Substitutions in a minibinder against an HTH arsR-type domain-containing protein from Reyranella

Target sequence: MAVSRREAARRCVAVFDMGFFRALCEPARIAVLRELILLGRADIAAVAARLPQDRSVVARHLQQLAAAQIIRASKEGRHVFYRIDAGSVAARLEGILAITRLLESAMGDNDTVTKASRSDPRRPMAKRRSNA

Starting binder: NELKKKFKKLKKNFPKFFYSEDLDDPEEFSENVEELGEDLKELLEYIVENDDDDDEESRRITRRVFRYFRGFLIKVIFKVILRLFS

Backbone model:
């Protein structure tokens, strides 16, 4: 089924998650995420031991990544461990990919024609073609 | 018209984001992402609410908005990937 401009825009709004993008913009937070990826599964102390940041700062970054559903906390007894939330990240990336493909289709018909003639003077369009 | 006015704002802010490859200043990058994201969200929501704008100019502007949104998504993802691997 062909997707209207309105429906395409609605799907773009639905995939629009500034919390996810914002969580990934700060280099210090990306450094925390990278060390967690390398460790696989870790508590705050293990991540902080690999970074120049204080344990409290690392904890805050882990909480922000968890709030964005990029990582997940789990409890084993008294310990809290973090790991990548692979399902959530994959779902988010799949949504972004789907929109990118949708918009590729929506844009392809138009781009070769339009930049020089965006105004109305080609009404009717037959005047522009003039059969040359 | 209102769509064209909102699009003009996006065009003004997009170069700031697109050419802002400054990994040295994470606050500037974050601000540019926020500004461009807000502009894109406004435009996309306007398109959803005002589907009656069916003239040729409106259709062209909408397709350009979609191109800008795609570019936004790709650029953000690439920067994250590059940071994770560097």
């Amino acid at each position: 089924m062909a997707v209207s401009r309105r429906e395409a825009a609605r799907r773009c709004v639905a995939v629009f998650d500034m919390g996810f993008f914002r969580a990934l913009c700060e280099p210090a937070r990306i450094a925390v995420l990278r060390e967690l990826i390398l460790l696989g599964r870790a508590d705050i102390a293990a991540v902080a031991a690999r970074l120049p940041q204080d344990r409290s700062v690392v904890a805050r970054h882990l909480q922000q990544l968890a709030a964005a559903q990029i990582i997940r906390a789990s409890k084993e007894g008294r310990h809290v461990f973090y790991r990548i939330d692979a399902g959530s990240v994959a779902a988010r990336l799949e949504g972004i990919l789907a929109i990118t493909r949708l918009l590729e289709s929506a844009m392809g018909d138009n781009d070769t024609v339009t930049k020089a003639s965006r105004s109305d003077p080609r009404r009717p369009m037959a005047k522009r073609r003039s059969n040359a | 018209n209102e769509l064209k006015k909102k699009f003009k704002k996006l065009k003004k802010n997009f170069p700031k984001f697109f050419y802002s490859e400054d990994l040295d200043d994470p606050e500037e990058f974050s601000e540019n992402v926020e500004e461009l994201g807000e502009d894109l969200k406004e435009l996309l929501e306007y398109i959803v609410e005002n589907d009656d704008d069916d003239d040729e100019e409106s259709r062209r502007i909408t397709r350009r908005v979609f191109r800008y949104f795609r570019g936004f998504l790709i650029k953000v993802i690439f920067k994250v990937i590059l940071r994770l691997f560097s």

All structures and binding effects described here were computed rather than measured.

Mutant 1. Arg60Glu/Arg83Gln. Binder Arg60 had no lasting target contact, and Arg83 rested on target Pro27. With these substitutions applied, predicted binding persisted about unchanged, and the starting binder remained the working design. Gln83 touched target Pro27 and Ile30, Glu60 stayed clear, and binder Arg70 lost its salt bridge to target Glu104. Position 83 apparently did not need a charge.

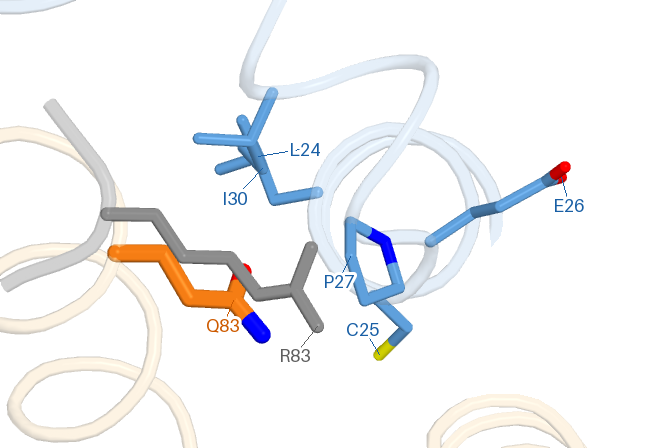
Arg83Gln beside target Pro27 and Ile30, with the old side chain gray, the new one orange and target residues blue. Throughout, dashed lines are the polar contacts of just the one model drawn; a bond that most other predictions lack is treated as absent in the text.

Mutant 2. Leu40Phe/Asp54Val/Phe72Leu. Binder Leu40 grazed target Phe16, Asp54 made no steady contact, and Phe72 lay against target Phe21. The variant was expected to bind more weakly than the working design. None of the new side chains held onto the target. Leucine may have been too short to replace the ring at 72, though the other substitutions could have contributed.

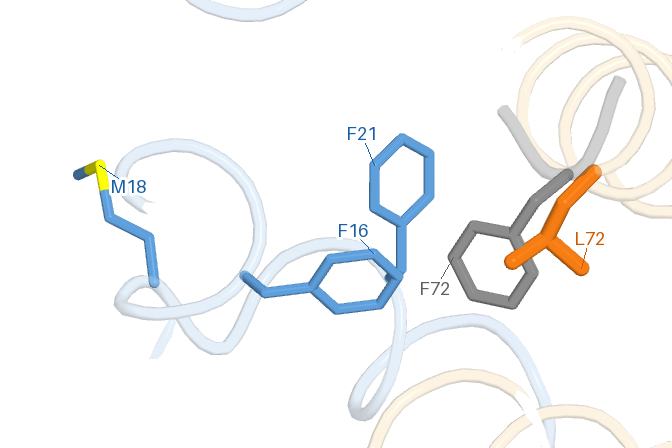
Phe72Leu with target Phe16, Met18 and Phe21.

Mutant 3. Arg60Glu/Thr62Ser/Phe66Trp. Binder Arg60 was off the interface, Thr62 touched target Arg5, and Phe66 sat among target Arg5, Ala8, Ala9, Leu103 and Met107. The alteration loosened the modelled grip. Ser62 and Trp66 kept the old contacts, and Trp66 added target Ala106, so lost contacts were not the explanation. The larger ring perhaps fitted less comfortably.

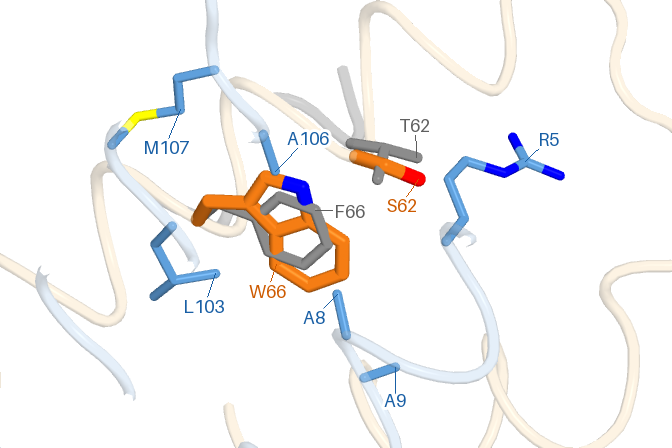
Phe66Trp and Thr62Ser with target Arg5, Ala8, Ala9, Leu103, Ala106 and Met107.

Mutant 4. Glu57Ala/Leu73Trp/Leu84Met. Binder Glu57 had no steady partner, Leu73 touched target Phe21 and Ile96, and Leu84 met target Ile30, Leu33 and Arg34. The takeaway was that predicted binding held steady, and the substitutions were not kept. Trp73 additionally reached target Val15 and Phe16, while Met84 reproduced leucine's contacts. Both sites seemed to tolerate these hydrophobic replacements.

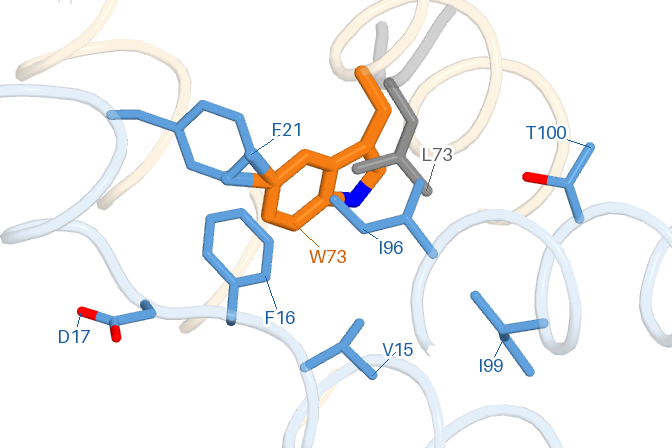
Leu73Trp with target Val15, Phe16, Phe21 and Ile96.

Mutant 5. Leu23Ser/Asp51Ile/Leu73Gln. Binder Leu23 lay in a loop clear of the target, Asp51 in another loop touched target Arg6, and Leu73 met target Phe21 and Ile96. Carrying these substitutions, the binder improved in computed binding and became the working design. Ile51 lay against target Arg5 and Arg6, with a backbone hydrogen bond to Arg6, and nearby binder Asp53 gained a salt bridge to Arg5. Gln73 kept leucine's partners, and Ser23 stayed clear. A better seated loop was a plausible reason, but no substitution was tested alone.

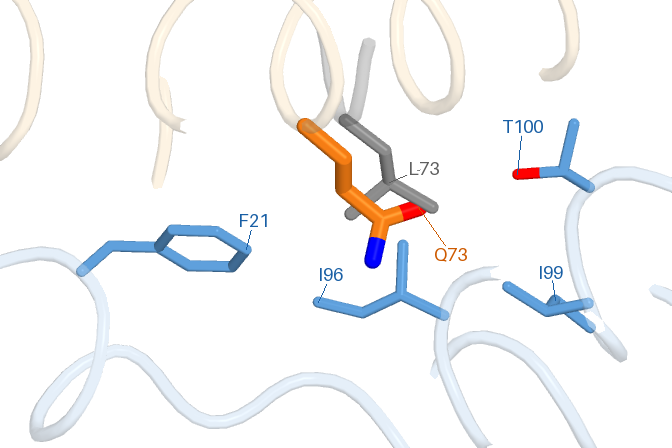
Leu73Gln with target Phe21, Ile96, Ile99 and Thr100.

Mutant 6. Phe69Met/Arg70Lys/Leu84Trp. Binder Phe69 touched target Cys12, Phe16, Ile99 and Leu103; Arg70 touched target Thr100; and Leu84 met target Ile30, Leu33 and Arg34. Applied to the working design, the set was predicted to be detrimental. Met69 lost Ile99, Lys70 shifted to target Leu103 and Met107 with a salt bridge to Glu104, and Trp84 added target Ile37 and a backbone hydrogen bond to Arg34. These gains may not have repaid the loss of the ring at 69.

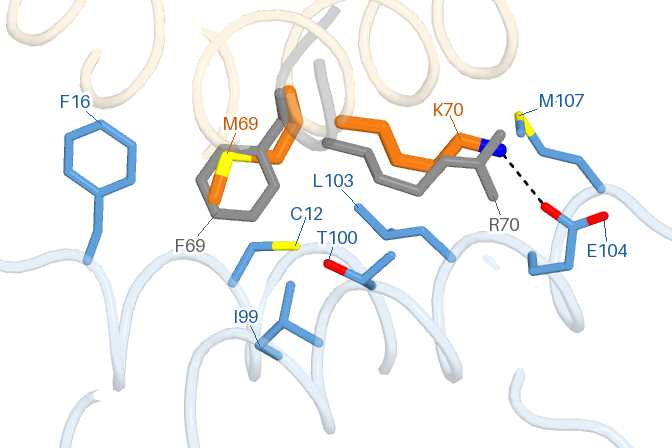
Phe69Met and Arg70Lys with target Cys12, Phe16, Ile99, Leu103 and Glu104.

Mutant 7. Ile51Ala/Phe69Ala/Arg83Asn. Binder Ile51 lay against target Arg5 and Arg6, and Phe69 occupied the hydrophobic patch around target Cys12 and Phe16. Arg83 now touched target Pro27 and Ile30 and hydrogen bonded to the backbone of Cys25. With the substitutions applied, modelled binding weakened. Ala51 retained only Arg6, Ala69 scarcely reached its patch, and Asn83 retained only Ile30. The shorter side chains probably left too much surface uncovered.

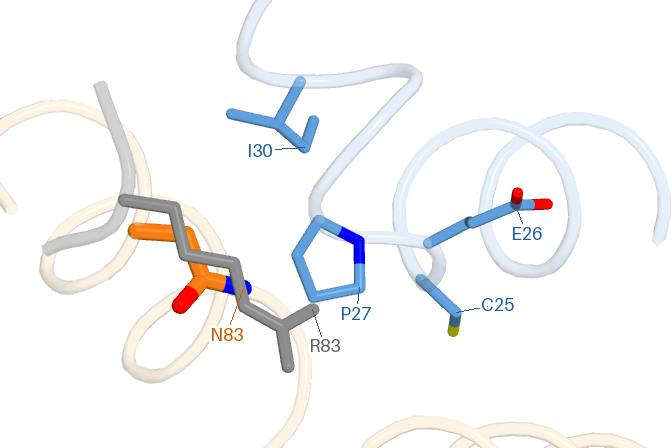
Arg83Asn with target Cys25, Pro27 and Ile30.

Mutant 8. Asp53Ser/Arg59Met. Binder Asp53 formed a salt bridge with target Arg5, while Arg59 pressed its own positive charge close to that arginine. The variant was expected to bind on par with the working design and was set aside. Ser53 lost contact, and Met59 touched Arg5 without a charge. Removing an attraction and a repulsion together may have cancelled out.

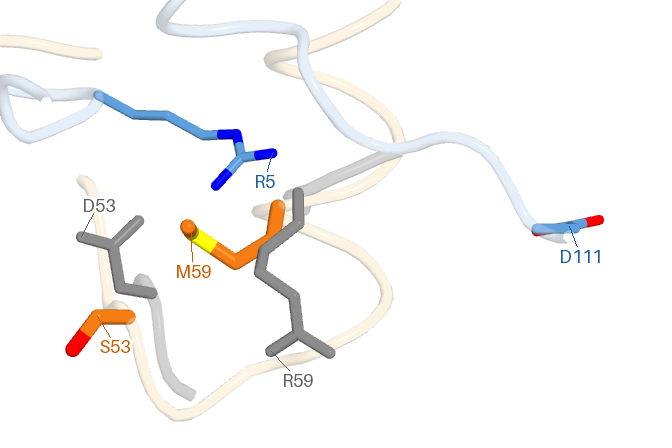
Arg59Met and Asp53Ser with target Arg5 and Asp111.

Mutant 9. Leu44Val/Arg70Trp. Binder Leu44 rested on target Ala9 and Cys12, and Arg70 on target Thr100. The alteration greatly loosened the predicted grip. Val44 touched target Val13 instead, and Trp70 moved to target Ile99. Binder Leu40 also lost target Phe16, and binder Phe66 lost target Arg5. Shrinking one side chain while enlarging another may have unsettled both contacting helices.

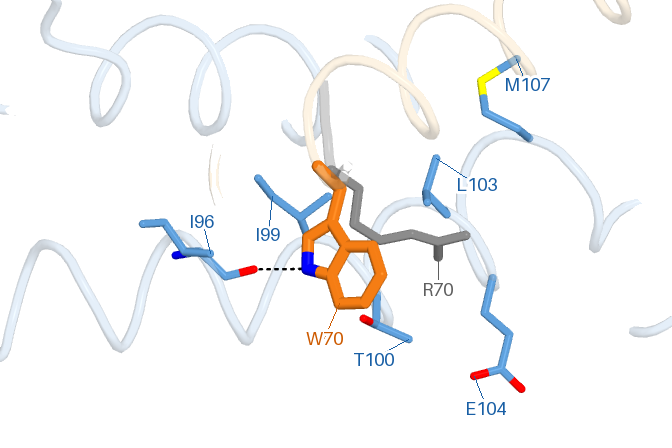
Arg70Trp with target Ile99, Thr100 and Leu103.

Mutant 10. Leu44Phe/Ile47Val. Binder Leu44 touched target Ala9 and Cys12, and Ile47 shared Ala9. The takeaway was that computed binding deteriorated sharply. Phe44 added target Val13 and Val47 kept Ala9, but on the binder's third helix Phe72 lost target Phe16, and Gln73 and Ile77 lost target Ile96. With mutant 9, this suggested that position 44 needed leucine's particular size and shape, although neither mutant isolated it.

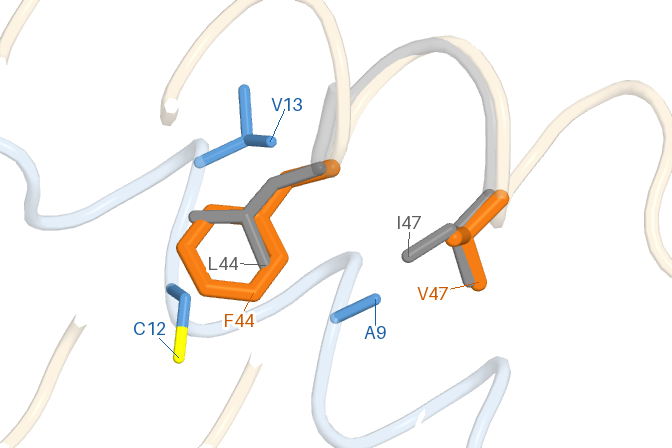
Leu44Phe and Ile47Val with target Ala9, Cys12 and Val13, the old binder laid onto the new pose.

Mutant 11. Leu40Phe/Leu84Tyr. Binder Leu40 lay against target Phe16, and Leu84 against target Ile30, Leu33 and Arg34. Carrying this pair, the binder was severely impaired in predicted binding. Phe40 again made no steady contact. Tyr84 traded Leu33 for target Ile37 and gained a backbone hydrogen bond to Arg34, while binder Phe69 lost target Ile99 and Leu103. Either new ring could have shifted the binder off that hydrophobic surface.

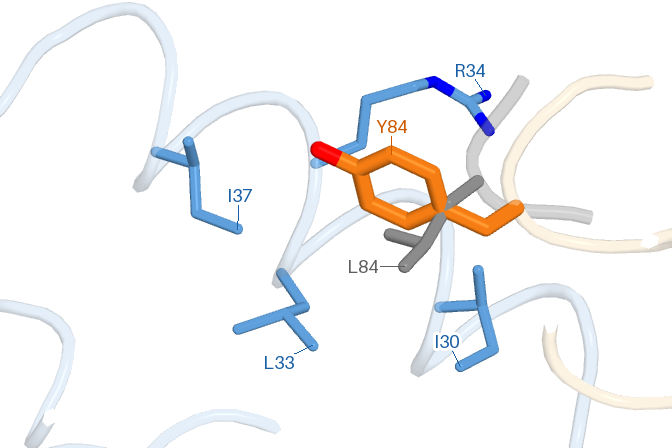
Leu84Tyr with target Ile30, Leu33, Arg34 and Ile37.

Mutant 12. Ile51Leu/Arg83Gln. Binder Ile51 engaged target Arg5 and Arg6, and Arg83 engaged target Cys25, Pro27 and Ile30. The pair was predicted to be neutral and was not adopted. Leu51 reproduced isoleucine's contacts. Gln83 kept Pro27 and Ile30, exchanging the bond to Cys25 for a backbone hydrogen bond with target Arg34. Largely preserved packing probably explained the similarity.

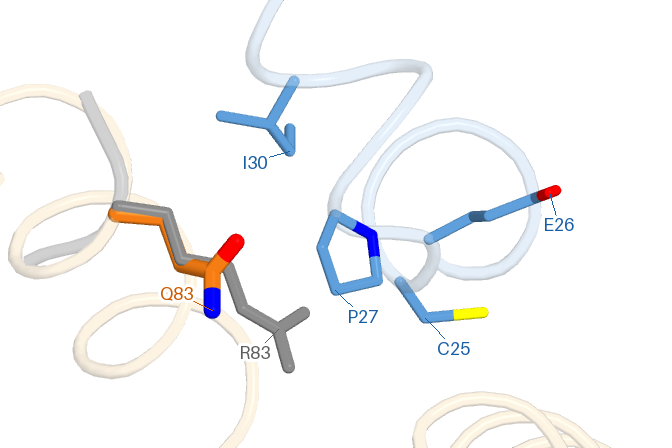
Arg83Gln with target Cys25, Glu26, Pro27 and Ile30.

Mutant 13. Ile51Asp/Arg83Met. Binder Ile51 again started against target Arg5 and Arg6, and Arg83 against target Cys25, Pro27 and Ile30. With these substitutions applied, modelled binding stayed much the same, and the working design stood. Asp51 formed a salt bridge with Arg6, while binder Asp53 lost its bridge to Arg5. Met83 covered Pro27 and Ile30 without a hydrogen bond. Restoring aspartate at no evident cost cautioned against crediting mutant 5 to Ile51 alone.

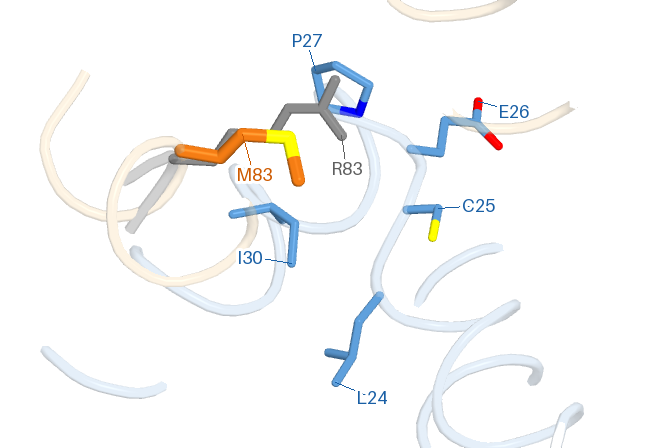
Arg83Met with target Leu24, Cys25, Pro27 and Ile30.

Mutant 14. Ile47Ala/Glu56Val/Arg70Gln. Binder Ile47 touched target Ala9, Glu56 had no steady partner, and Arg70 touched target Thr100. The variant was expected to bind more weakly than the working design. Ala47 only brushed target Arg6 and Ala9, and Val56 stayed clear. Gln70 touched target Thr100 and Leu103 and hydrogen bonded to the Thr100 backbone. Thinner packing at 47 may have outweighed that gain.

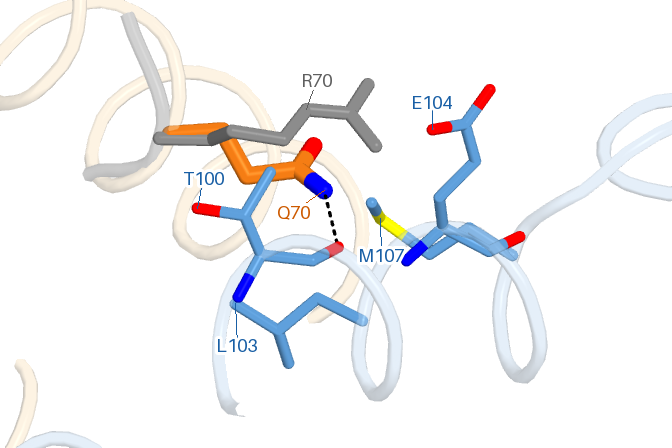
Arg70Gln with target Thr100, Leu103, Glu104 and Met107.

Mutant 15. Val33Gln/Asp53His/Arg63Leu. Binder Val33 touched target Cys25, Asp53 paired with target Arg5, and Arg63 lay on target Met107 with its charge near Arg5. The alteration loosened the computed grip. Gln33 kept Cys25 and hydrogen bonded to the backbone of target Phe21, but binder Phe29 lost Cys25. Leu63 touched Arg5 and Met107, and His53 lost contact. Relief of the repulsion apparently did not offset the lost salt bridge and packing.

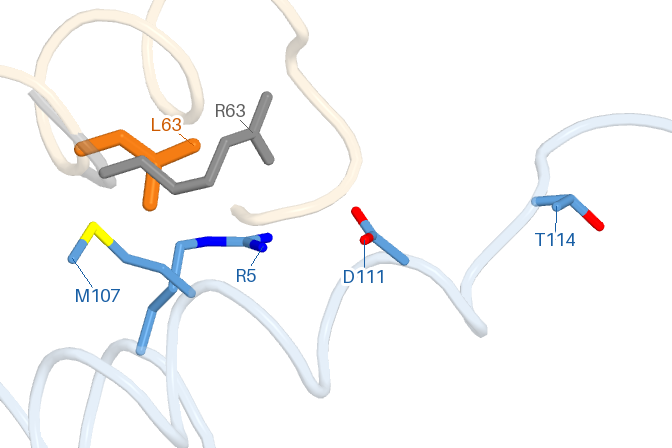
Arg63Leu with target Arg5 and Met107.

Mutant 16. Arg63Asp/Arg70Ile. Binder Arg63 touched target Met107 and sat near the like charge of target Arg5, and Arg70 touched target Thr100. The takeaway was that predicted binding improved, and this became the working design. Asp63 formed a salt bridge with Arg5 and kept Met107, while Ile70 rested on Thr100 and target Leu103. Turning repulsion into attraction and placing a compact hydrophobic group beside Leu103 both plausibly helped, though their shares were not separated.

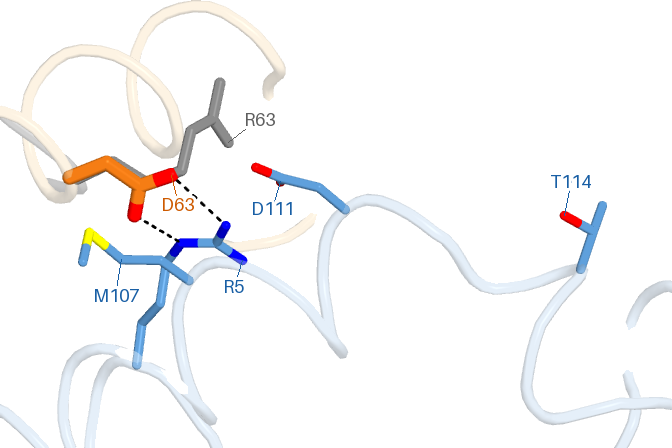
Arg63Asp with target Arg5, Met107, Asp111 and Thr114.

Mutant 17. Ile51Tyr/Phe69Trp. Binder Ile51 engaged target Arg5 and Arg6, and Phe69 touched target Cys12, Phe16, Ile99 and Leu103. Carrying this pair, the binder was impaired in modelled binding. Tyr51 kept the old contacts and Trp69 added target Ile96, but binder Phe72 lost target Met18. The bulkier ring at 69 may have disturbed its neighbors, though the contacts gave no firm explanation.

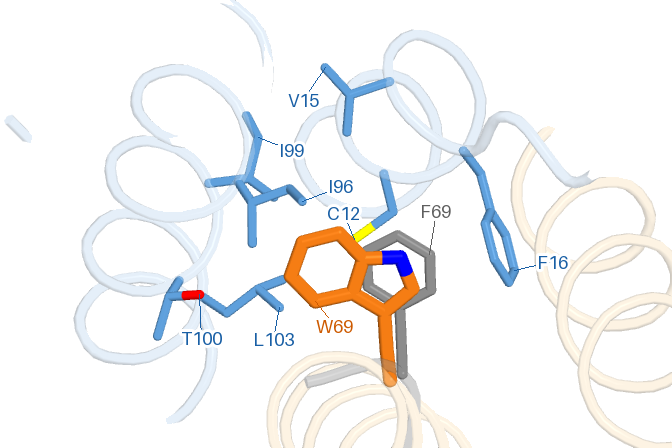
Phe69Trp with target Cys12, Phe16, Ile96, Ile99 and Leu103.

The best design overall was mutant 16, carrying Leu23Ser/Asp51Ile/Arg63Asp/Arg70Ile/Leu73Gln. It was predicted to bind far better than the starting binder, with a confidently modelled interface.

Final binder: NELKKKFKKLKKNFPKFFYSEDSDDPEEFSENVEELGEDLKELLEYIVENIDDDDEESRRITDRVFRYFIGFQIKVIFKVILRLFS

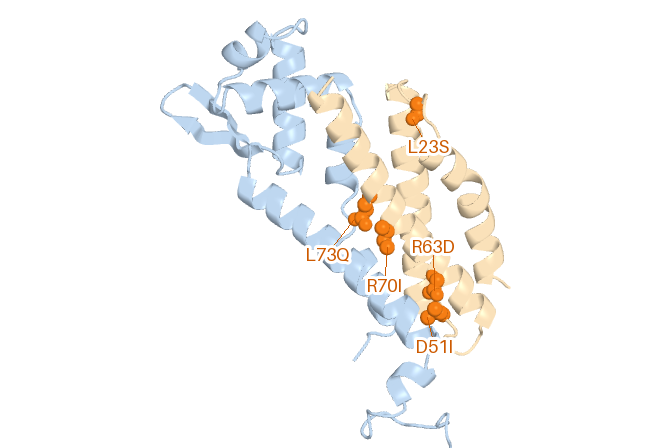
The final complex, with the target pale blue, the binder pale orange and side chains that differ from the start as orange spheres.

The predictions favored a closely fitted hydrophobic face on the binder's second and third helices, although every inference rested on combined substitutions. Binder Leu40, Leu44 and Ile47 covered target Phe16, Cys12 and Ala9. Binder Phe66, Phe69 and Phe72 spanned the surface from target Ala8 and Met107 through Leu103 and Ile99 to Phe21, with Ile70 beside target Thr100 and Leu103. Around target Arg5, the predictions favored acidic partners, supplied by binder Asp53 and Asp63.

Other binder positions were more permissive. Position 51 accepted isoleucine, leucine or aspartate, and 73 accepted leucine, tryptophan or glutamine. Near target Ile30, position 83 suited a side chain long enough to also reach Pro27, and 84 suited leucine or methionine. The predictions disfavored mutants that replaced Leu44 or the phenylalanines at 66, 69 and 72, shortened Ile47, or put aromatic rings at 40, 70 or 84, even when those mutants made additional contacts.